Minibinder variants against bacterial methionine--tRNA ligase

The target was a bacterial methionine--tRNA ligase, possibly a single domain of it: MKSLDADKKASKTTNSTSEAAPEKEEVIDFSKVKVEPLFEEFVDFDTFSKSDFRAVKVKACEAVKKSKKLLQFTLDDGTGTDRTILSGIHAYYEPEELVGKTLIAITNLPPRAMMGIESCGMLLSAIHEEEGEEKLHLLMVDNHIPAGAKLY

The starting binder was: SLDEELVEAAYEYLKELAEALLENAETEKEFGKGLDLLEAAYYAIVAAYEEVDPELGKKVLRKLFEVLDDAIVAALRGLRRGKWPVEFQ

Structure prediction before any mutation:
Amino acid sequence: MKSLDADKKASKTTNSTSEAAPEKEEVIDFSKVKVEPLFEEFVDFDTFSKSDFRAVKVKACEAVKKSKKLLQFTLDDGTGTDRTILSGIHAYYEPEELVGKTLIAITNLPPRAMMGIESCGMLLSAIHEEEGEEKLHLLMVDNHIPAGAKLY
Amino acid sequence: SLDEELVEAAYEYLKELAEALLENAETEKEFGKGLDLLEAAYYAIVAAYEEVDPELGKKVLRKLFEVLDDAIVAALRGLRRGKWPVEFQ
Repeated sequence: MKSLDADKKASKTTNSTSEAAPEKEEVIDFSKVKVEPLFEEFVDFDTFSKSDFRAVKVKACEAVKKSKKLLQFTLDDGTGTDRTILSGIHAYYEPEELVGKTLIAITNLPPRAMMGIESCGMLLSAIHEEEGEEKLHLLMVDNHIPAGAKLY
Repeated sequence: SLDEELVEAAYEYLKELAEALLENAETEKEFGKGLDLLEAAYYAIVAAYEEVDPELGKKVLRKLFEVLDDAIVAALRGLRRGKWPVEFQ
């Protein structure tokens, strides 16, 4: 059991000062959420094990020049060589909020050059619809997890 | 104005080309080839307009880049979902 989110109400009973900090909590109306149907067919274990999912750390992030939609990530994947991934998530995130985060990537997709930039892998996101609009949440994990840690 | 009409015509041409190259690509490889051709066409069009008037070339460069941007996002969606063809917007 994740020890956690059930007790977020307890954090609101924590000694919170009435400082003027703006409230950051999101109110989500789950009755208006739609998610994709679950899988149609099982995947075998050999196929599943071929995908190499790793924790990666964001060393740098910037908007791709001239693009309104693309972010370019410079990532630490634990190898000592920077990894570049392009992601079309600028509508959901600004580069400044992503630097220093620990994300999840599939690392062994074939590289693909786009706009002269070689993109190596893909950052994982959770995606749903809300009132016909696609919503995207980049998977962010505990910063204690080291770069290159493998997901199983 | 004439400049606006020329930029819009270039945009419509590149957008129609993107649809022709990409909407029926049934694999990542086919889509990637179409995207490469689209990028080449984009630069060729920009260069042609720059030869006529550098300011017109700048307008075409900025406006037509939207087509590449949309095509790349469509490619990333296809890769993420593992489904082709993808809807090109």

All structures and effects on binding below are computed predictions, untested by experiment.

The first variant combined Glu39→Phe and Leu76→Ala. The binder's Glu39 had hydrogen-bonded to the backbone of target Met115, while Leu76 rested against target Ser87 and Met114. With both mutations introduced, predicted affinity fell sharply. The binder could no longer be placed reliably on the target. Losing a hydrogen bond and a sizeable packing side chain could explain this, though neither mutation was tested alone.

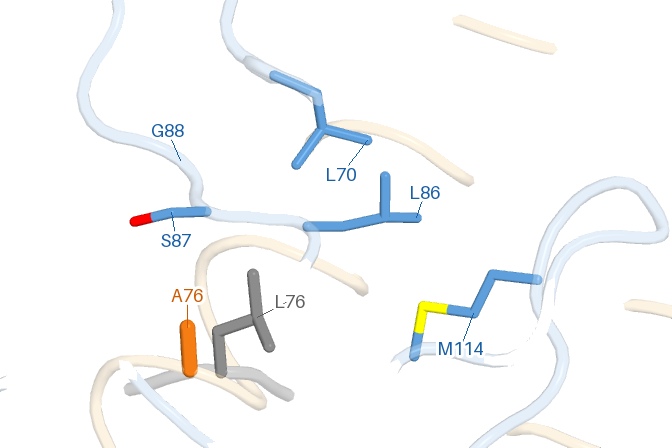
Leu76→Ala near target Ser87 and Met114, with the old side chain in gray, the new one in orange and target residues in blue. The close-ups each come from a single predicted structure, whose polar contacts are dashed; the text goes by what most predictions agree on, which may be fewer bonds.

Next came Lys58→Glu with Leu76→Glu, again on the starting binder. Lys58 had no lasting target contact, and Leu76 lay against target Ser87 and Met114. Following these mutations, the binder was predicted to bind more tightly, and both were carried forward. Glu76 stayed against Ser87 and hydrogen-bonded to the backbone of target Gly88, while Glu58 found no steady partner. The binder's Leu35 and Leu79 also picked up target Arg112 and Met122, respectively. A carboxylate may suit the backbone at Gly88, but the gain belonged to the pair.

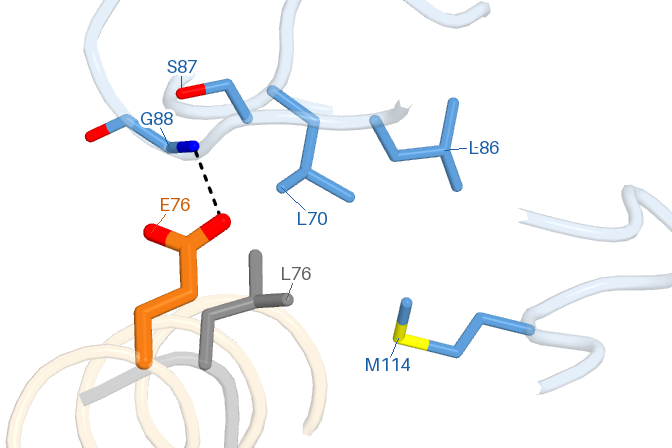
Leu76→Glu beside target Ser87, Gly88 and Met114.

Glu76→Tyr and Arg80→Trp replaced that glutamate and an arginine lying against target Met122 and Ile127. The pair was likely a major setback. No trustworthy bound arrangement emerged, perhaps because two bulky rings were hard to accommodate on neighboring helical turns.

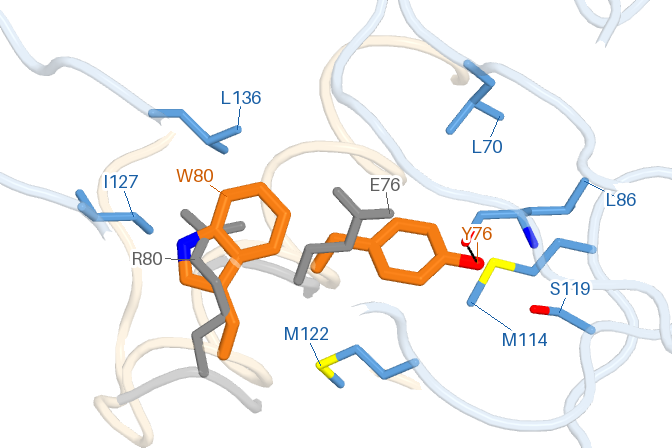
Glu76→Tyr and Arg80→Trp near target Met114, Met122 and Ile127.

Glu66→Tyr was paired with Asp69→His. Glu66 had formed a salt bridge with target Lys68, and Asp69 had hydrogen-bonded to target Ser67 and the Lys68 backbone. The prediction flagged this variant as probably far looser than the running best. Its placement was too uncertain to read contacts from, but removing two acids beside a lysine-rich loop plausibly cost both charge attraction and hydrogen bonds.

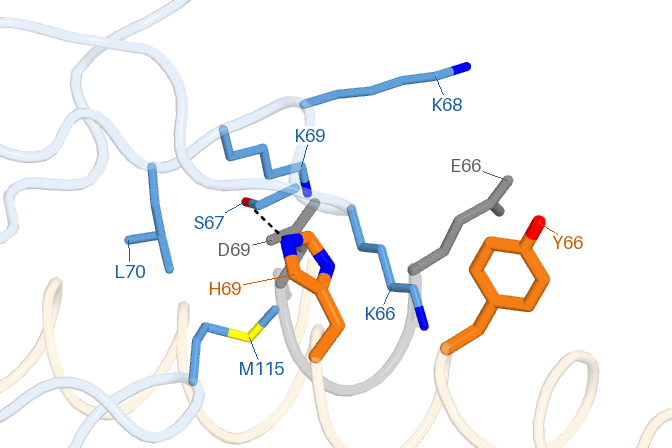
Glu66→Tyr and Asp69→His along target Ser67, Lys68 and Lys69.

Asp36→Gly and Asp69→Glu changed the salt-bridge partner of target Arg112 and the same loop-binding aspartate. Assuming the binder acquired both, the complex was expected to be less stable. Glu69 reached more of the target loop, including the Leu70 backbone, but Gly36 and Leu35 made no steady contact with target Arg112, and Glu66 lost target Lys68. Those losses, along with glycine's poor helix propensity, may have outweighed the added contacts.

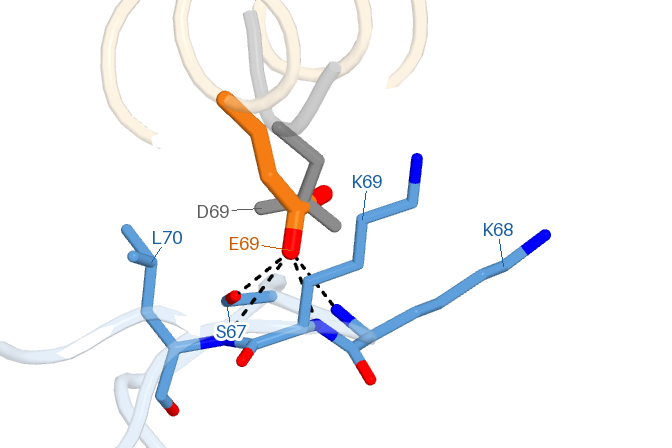
Asp69→Glu beside target Ser67 through Leu70.

Glu76→Phe on its own replaced the side chain bonded to the backbone of target Gly88. If the binder took on this mutation, its engagement was predicted to be impaired. The ring packed against target Leu70, Leu86, Ser87 and Met114, but the hydrogen bond vanished, as did the contact between binder Leu35 and target Arg112. The polar interaction seemed worth more here than extra hydrophobic surface.

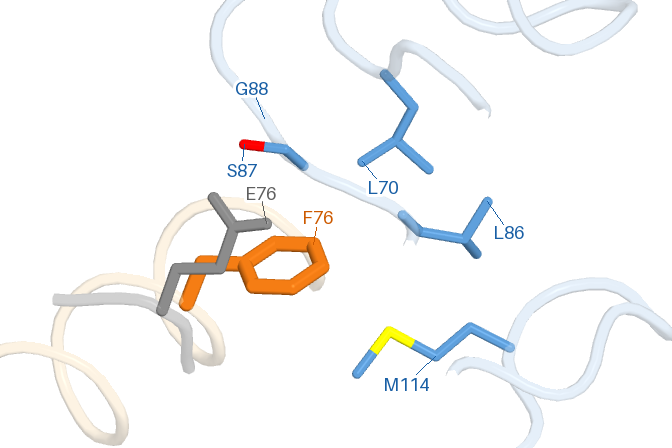
Glu76→Phe among target Leu70, Leu86, Ser87 and Met114.

Arg62→Asp reversed the charge of a residue with no consistent target partner. With it introduced, modeled affinity held about steady, and the mutation was not kept. Asp62 formed a salt bridge with target Lys66 and Glu76 gained a hydrogen bond to target Ser87, while Leu35 left target Arg112. Surface salt bridges often add little because water competes for both charges, which may have applied here.

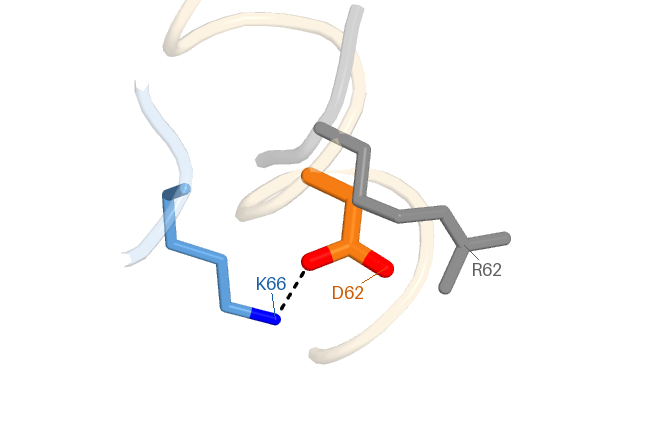
Arg62→Asp next to target Lys66.

Val73→Tyr enlarged a residue that sat against target Lys69. Following this mutation, the binder was expected to bind less tightly. Tyr73 kept that contact and reached target Gly88, but Leu35 and Leu79 came away from target Arg112 and Met122. The larger ring may have shifted how the binder sat.

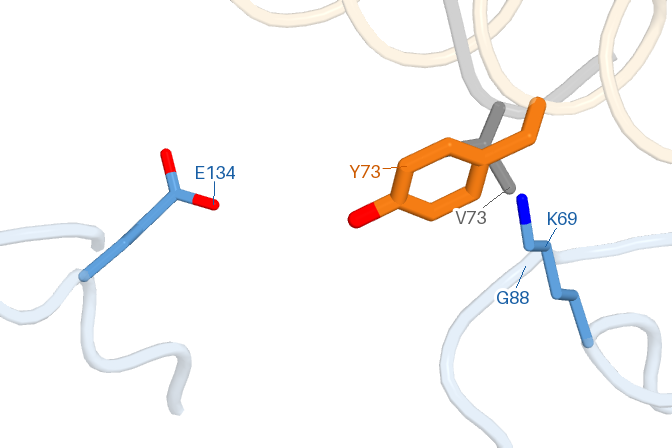
Val73→Tyr near target Lys69, Gly88 and Glu134.

Leu35→Ile came with Phe65→Leu. Leu35 had leaned on target Arg112, and Phe65 on target Lys66, Ser67 and Met115. This combination was likely a setback. Ile35 only grazed Arg112, Leu65 no longer reached Ser67, and binder Leu79 lost target Met122. Poorer packing at either mutated site could have been responsible.

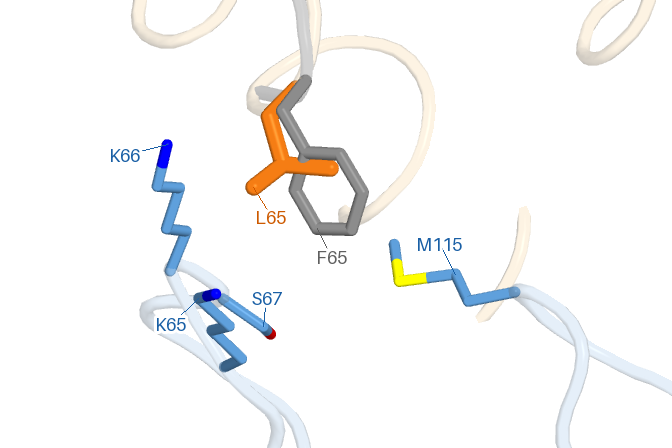
Phe65→Leu beside target Lys66, Ser67 and Met115.

Leu61→Ser put a small polar residue where leucine had touched target Lys66. It was flagged in the prediction as probably tighter than the running best, and was carried forward. Ser61 hydrogen-bonded to Lys66, suggesting that a hydroxyl suited this charged neighbor better than a hydrocarbon did.

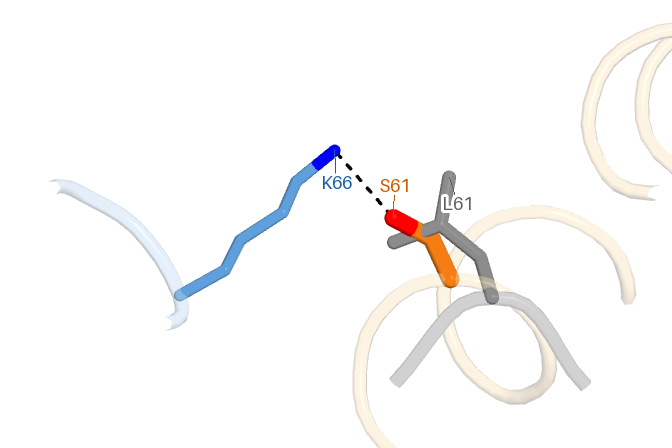
Leu61→Ser next to target Lys66.

Tyr42→Glu and Glu58→Trp changed a tyrosine that just brushed target Lys66 and a glutamate without a steady partner. Once the binder acquired both, the modeled complex was much less stable. Neither new residue engaged the target consistently, and Phe65 lost target Ser67. The contacts did not explain so large a drop.

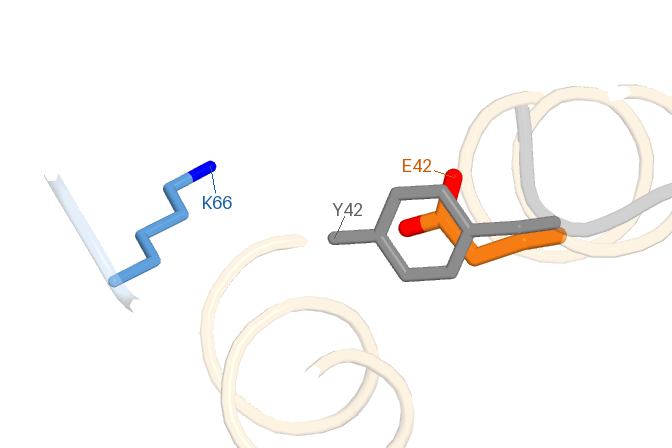
Tyr42→Glu near target Lys66.

Tyr42→Leu changed that lightly touching tyrosine alone. If the binder took it on, engagement was expected to suffer. Leu42 had no lasting target contact, and Phe65 again slipped off target Ser67. Since both replacements shared this loss, Tyr42 may have helped position Phe65 from within the binder.

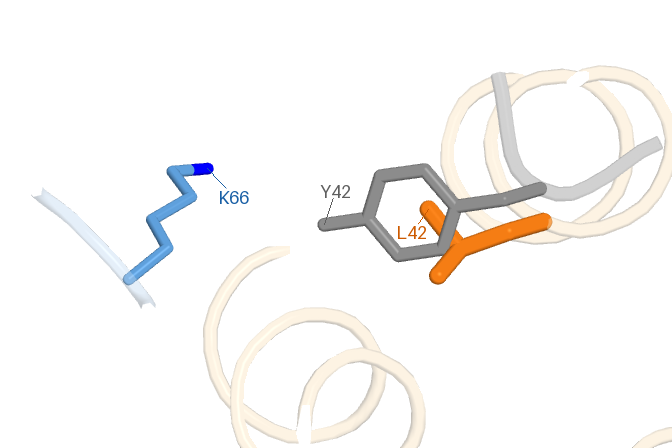
Tyr42→Leu near target Lys66.

Tyr43→Phe was combined with Asp69→Thr. Tyr43 had rested on target Met115, while Asp69 hydrogen-bonded to target Ser67 and the backbone of Lys68 and Lys69. With these introduced, computed affinity fell. Phe43 still touched Met115 and Thr69 kept the Ser67 bond, but the backbone bonds disappeared, along with the salt bridge from Glu66 to target Lys68. A neutral hydroxyl probably could not hold the loop as a carboxylate had.

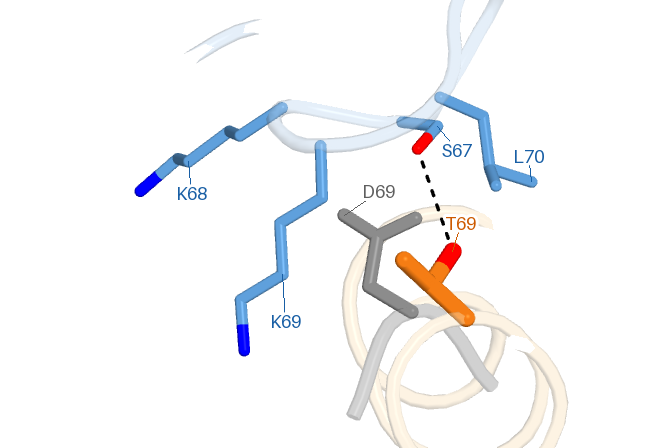
Asp69→Thr beside target Ser67 through Leu70.

Tyr43→Phe alone removed the hydroxyl from the ring touching target Met115. Following it, the binder was predicted to bind about as tightly as the running best, which stayed unchanged. Phe43 made no steady target contact this time, apparently at little cost. That pointed to Asp69→Thr as the likely liability in the previous variant.

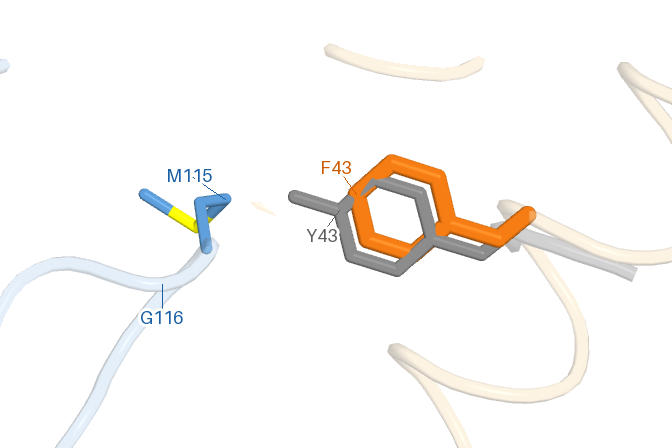
Tyr43→Phe near target Met115 and Gly116.

Tyr43→Lys and Glu66→Trp altered the contact with target Met115 and the salt bridge to target Lys68. Together they were likely a wash, and were not kept. Lys43 lay against Met115 and Trp66 against Lys68, while Met115 gained the binder's Glu39 and Tyr42 as packing partners and lost its Ile72. The new packing may have offset the missing salt bridge.

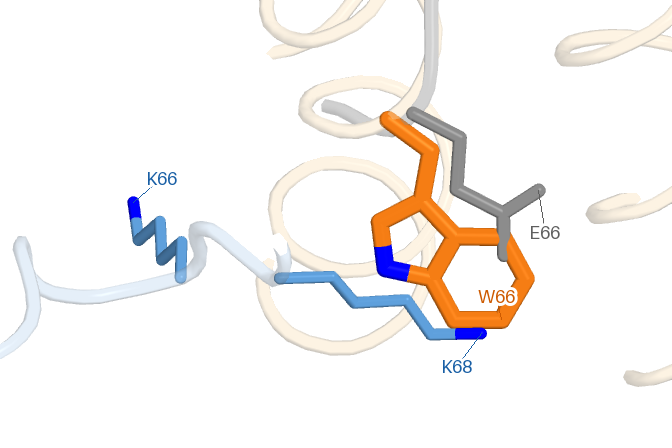
Glu66→Trp beside target Lys66 and Lys68.

Asp36→Tyr and Glu66→Ala replaced the acids paired with target Arg112 and Lys68. The prediction flagged this variant as probably looser than the running best. Neither replacement held a target contact. Since Glu66 had been replaceable in another setting, Asp36 may have mattered more, although no variant isolated it.

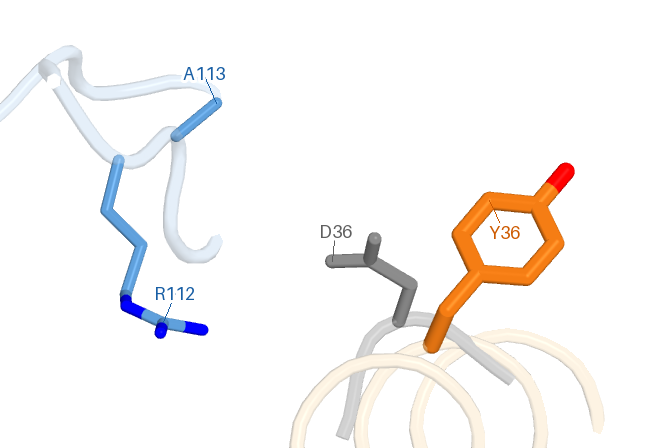
Asp36→Tyr near target Arg112 and Ala113.

Leu68→Met changed a binder residue that had no regular contact with the target. Assuming the binder acquired it, the complex was predicted to be more stable, and the mutation was kept. Met68 reached target Met115, which also packed against the binder's Glu39 and Tyr42 while leaving Ile72. Binder Ser61 added packing against target Lys66. Methionine's longer, unbranched chain probably reached a surface that leucine could not.

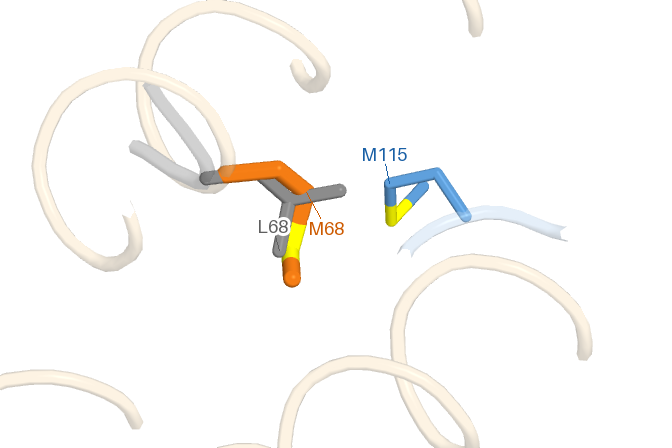
Binder Leu68→Met next to target Met115.

Phe65→Ile replaced the ring lying across target Lys66, Ser67 and Met115. If the binder took on this mutation, its engagement was modeled as weaker. Ile65 touched the same residues, while Tyr43 lost target Met115 and Arg80 gained target Met122. As with leucine earlier, a smaller aliphatic side chain may have filled the space less well.

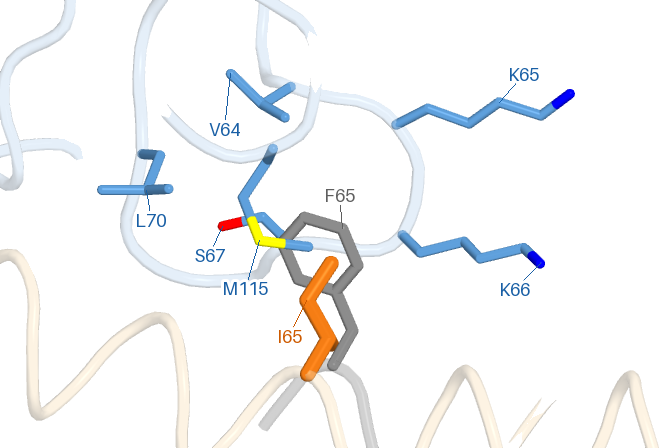
Phe65→Ile among target Lys66, Ser67 and Met115.

The best design overall carried Lys58→Glu, Leu61→Ser, Leu68→Met and Leu76→Glu, and was predicted to bind far better than the start: SLDEELVEAAYEYLKELAEALLENAETEKEFGKGLDLLEAAYYAIVAAYEEVDPELGEKVSRKLFEVMDDAIVAAERGLRRGKWPVEFQ

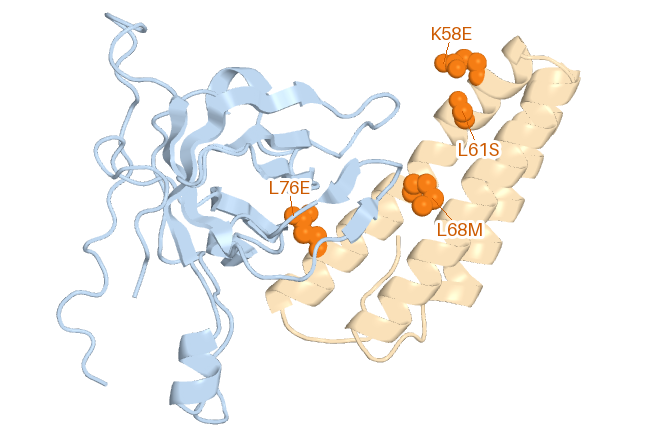
The final complex, with the target in pale blue, the binder in pale orange and side chains that differ from the start as orange spheres.

The predictions favored a binder that met the target's Lys66 to Lys69 loop with acidic and polar side chains. On the binder's third helix, Asp69 held the loop backbone and target Ser67, Ser61 hydrogen-bonded to target Lys66, and Glu58, Glu66 and Asp70 paired with the loop's lysines in the final model. Farther along, Glu76 bonded to target Ser87 and Gly88, Arg77 and Arg81 met target Glu134, and Arg81 also reached target Glu36. From the second helix, Asp36 paired with target Arg112 and Glu39 bonded to the backbone of target Met115.

Around the side chain of target Met115, the predictions favored hydrophobic packing from an aromatic Phe65, a flexible Met68 and Tyr42. Binder positions 43, 62 and 66 tolerated some substitutions. The predictions disfavored aromatic rings at 73 and 76, smaller aliphatic residues at 65, and every variant that replaced Asp36, Tyr42 or Asp69, though the two aspartates were only ever changed alongside other residues.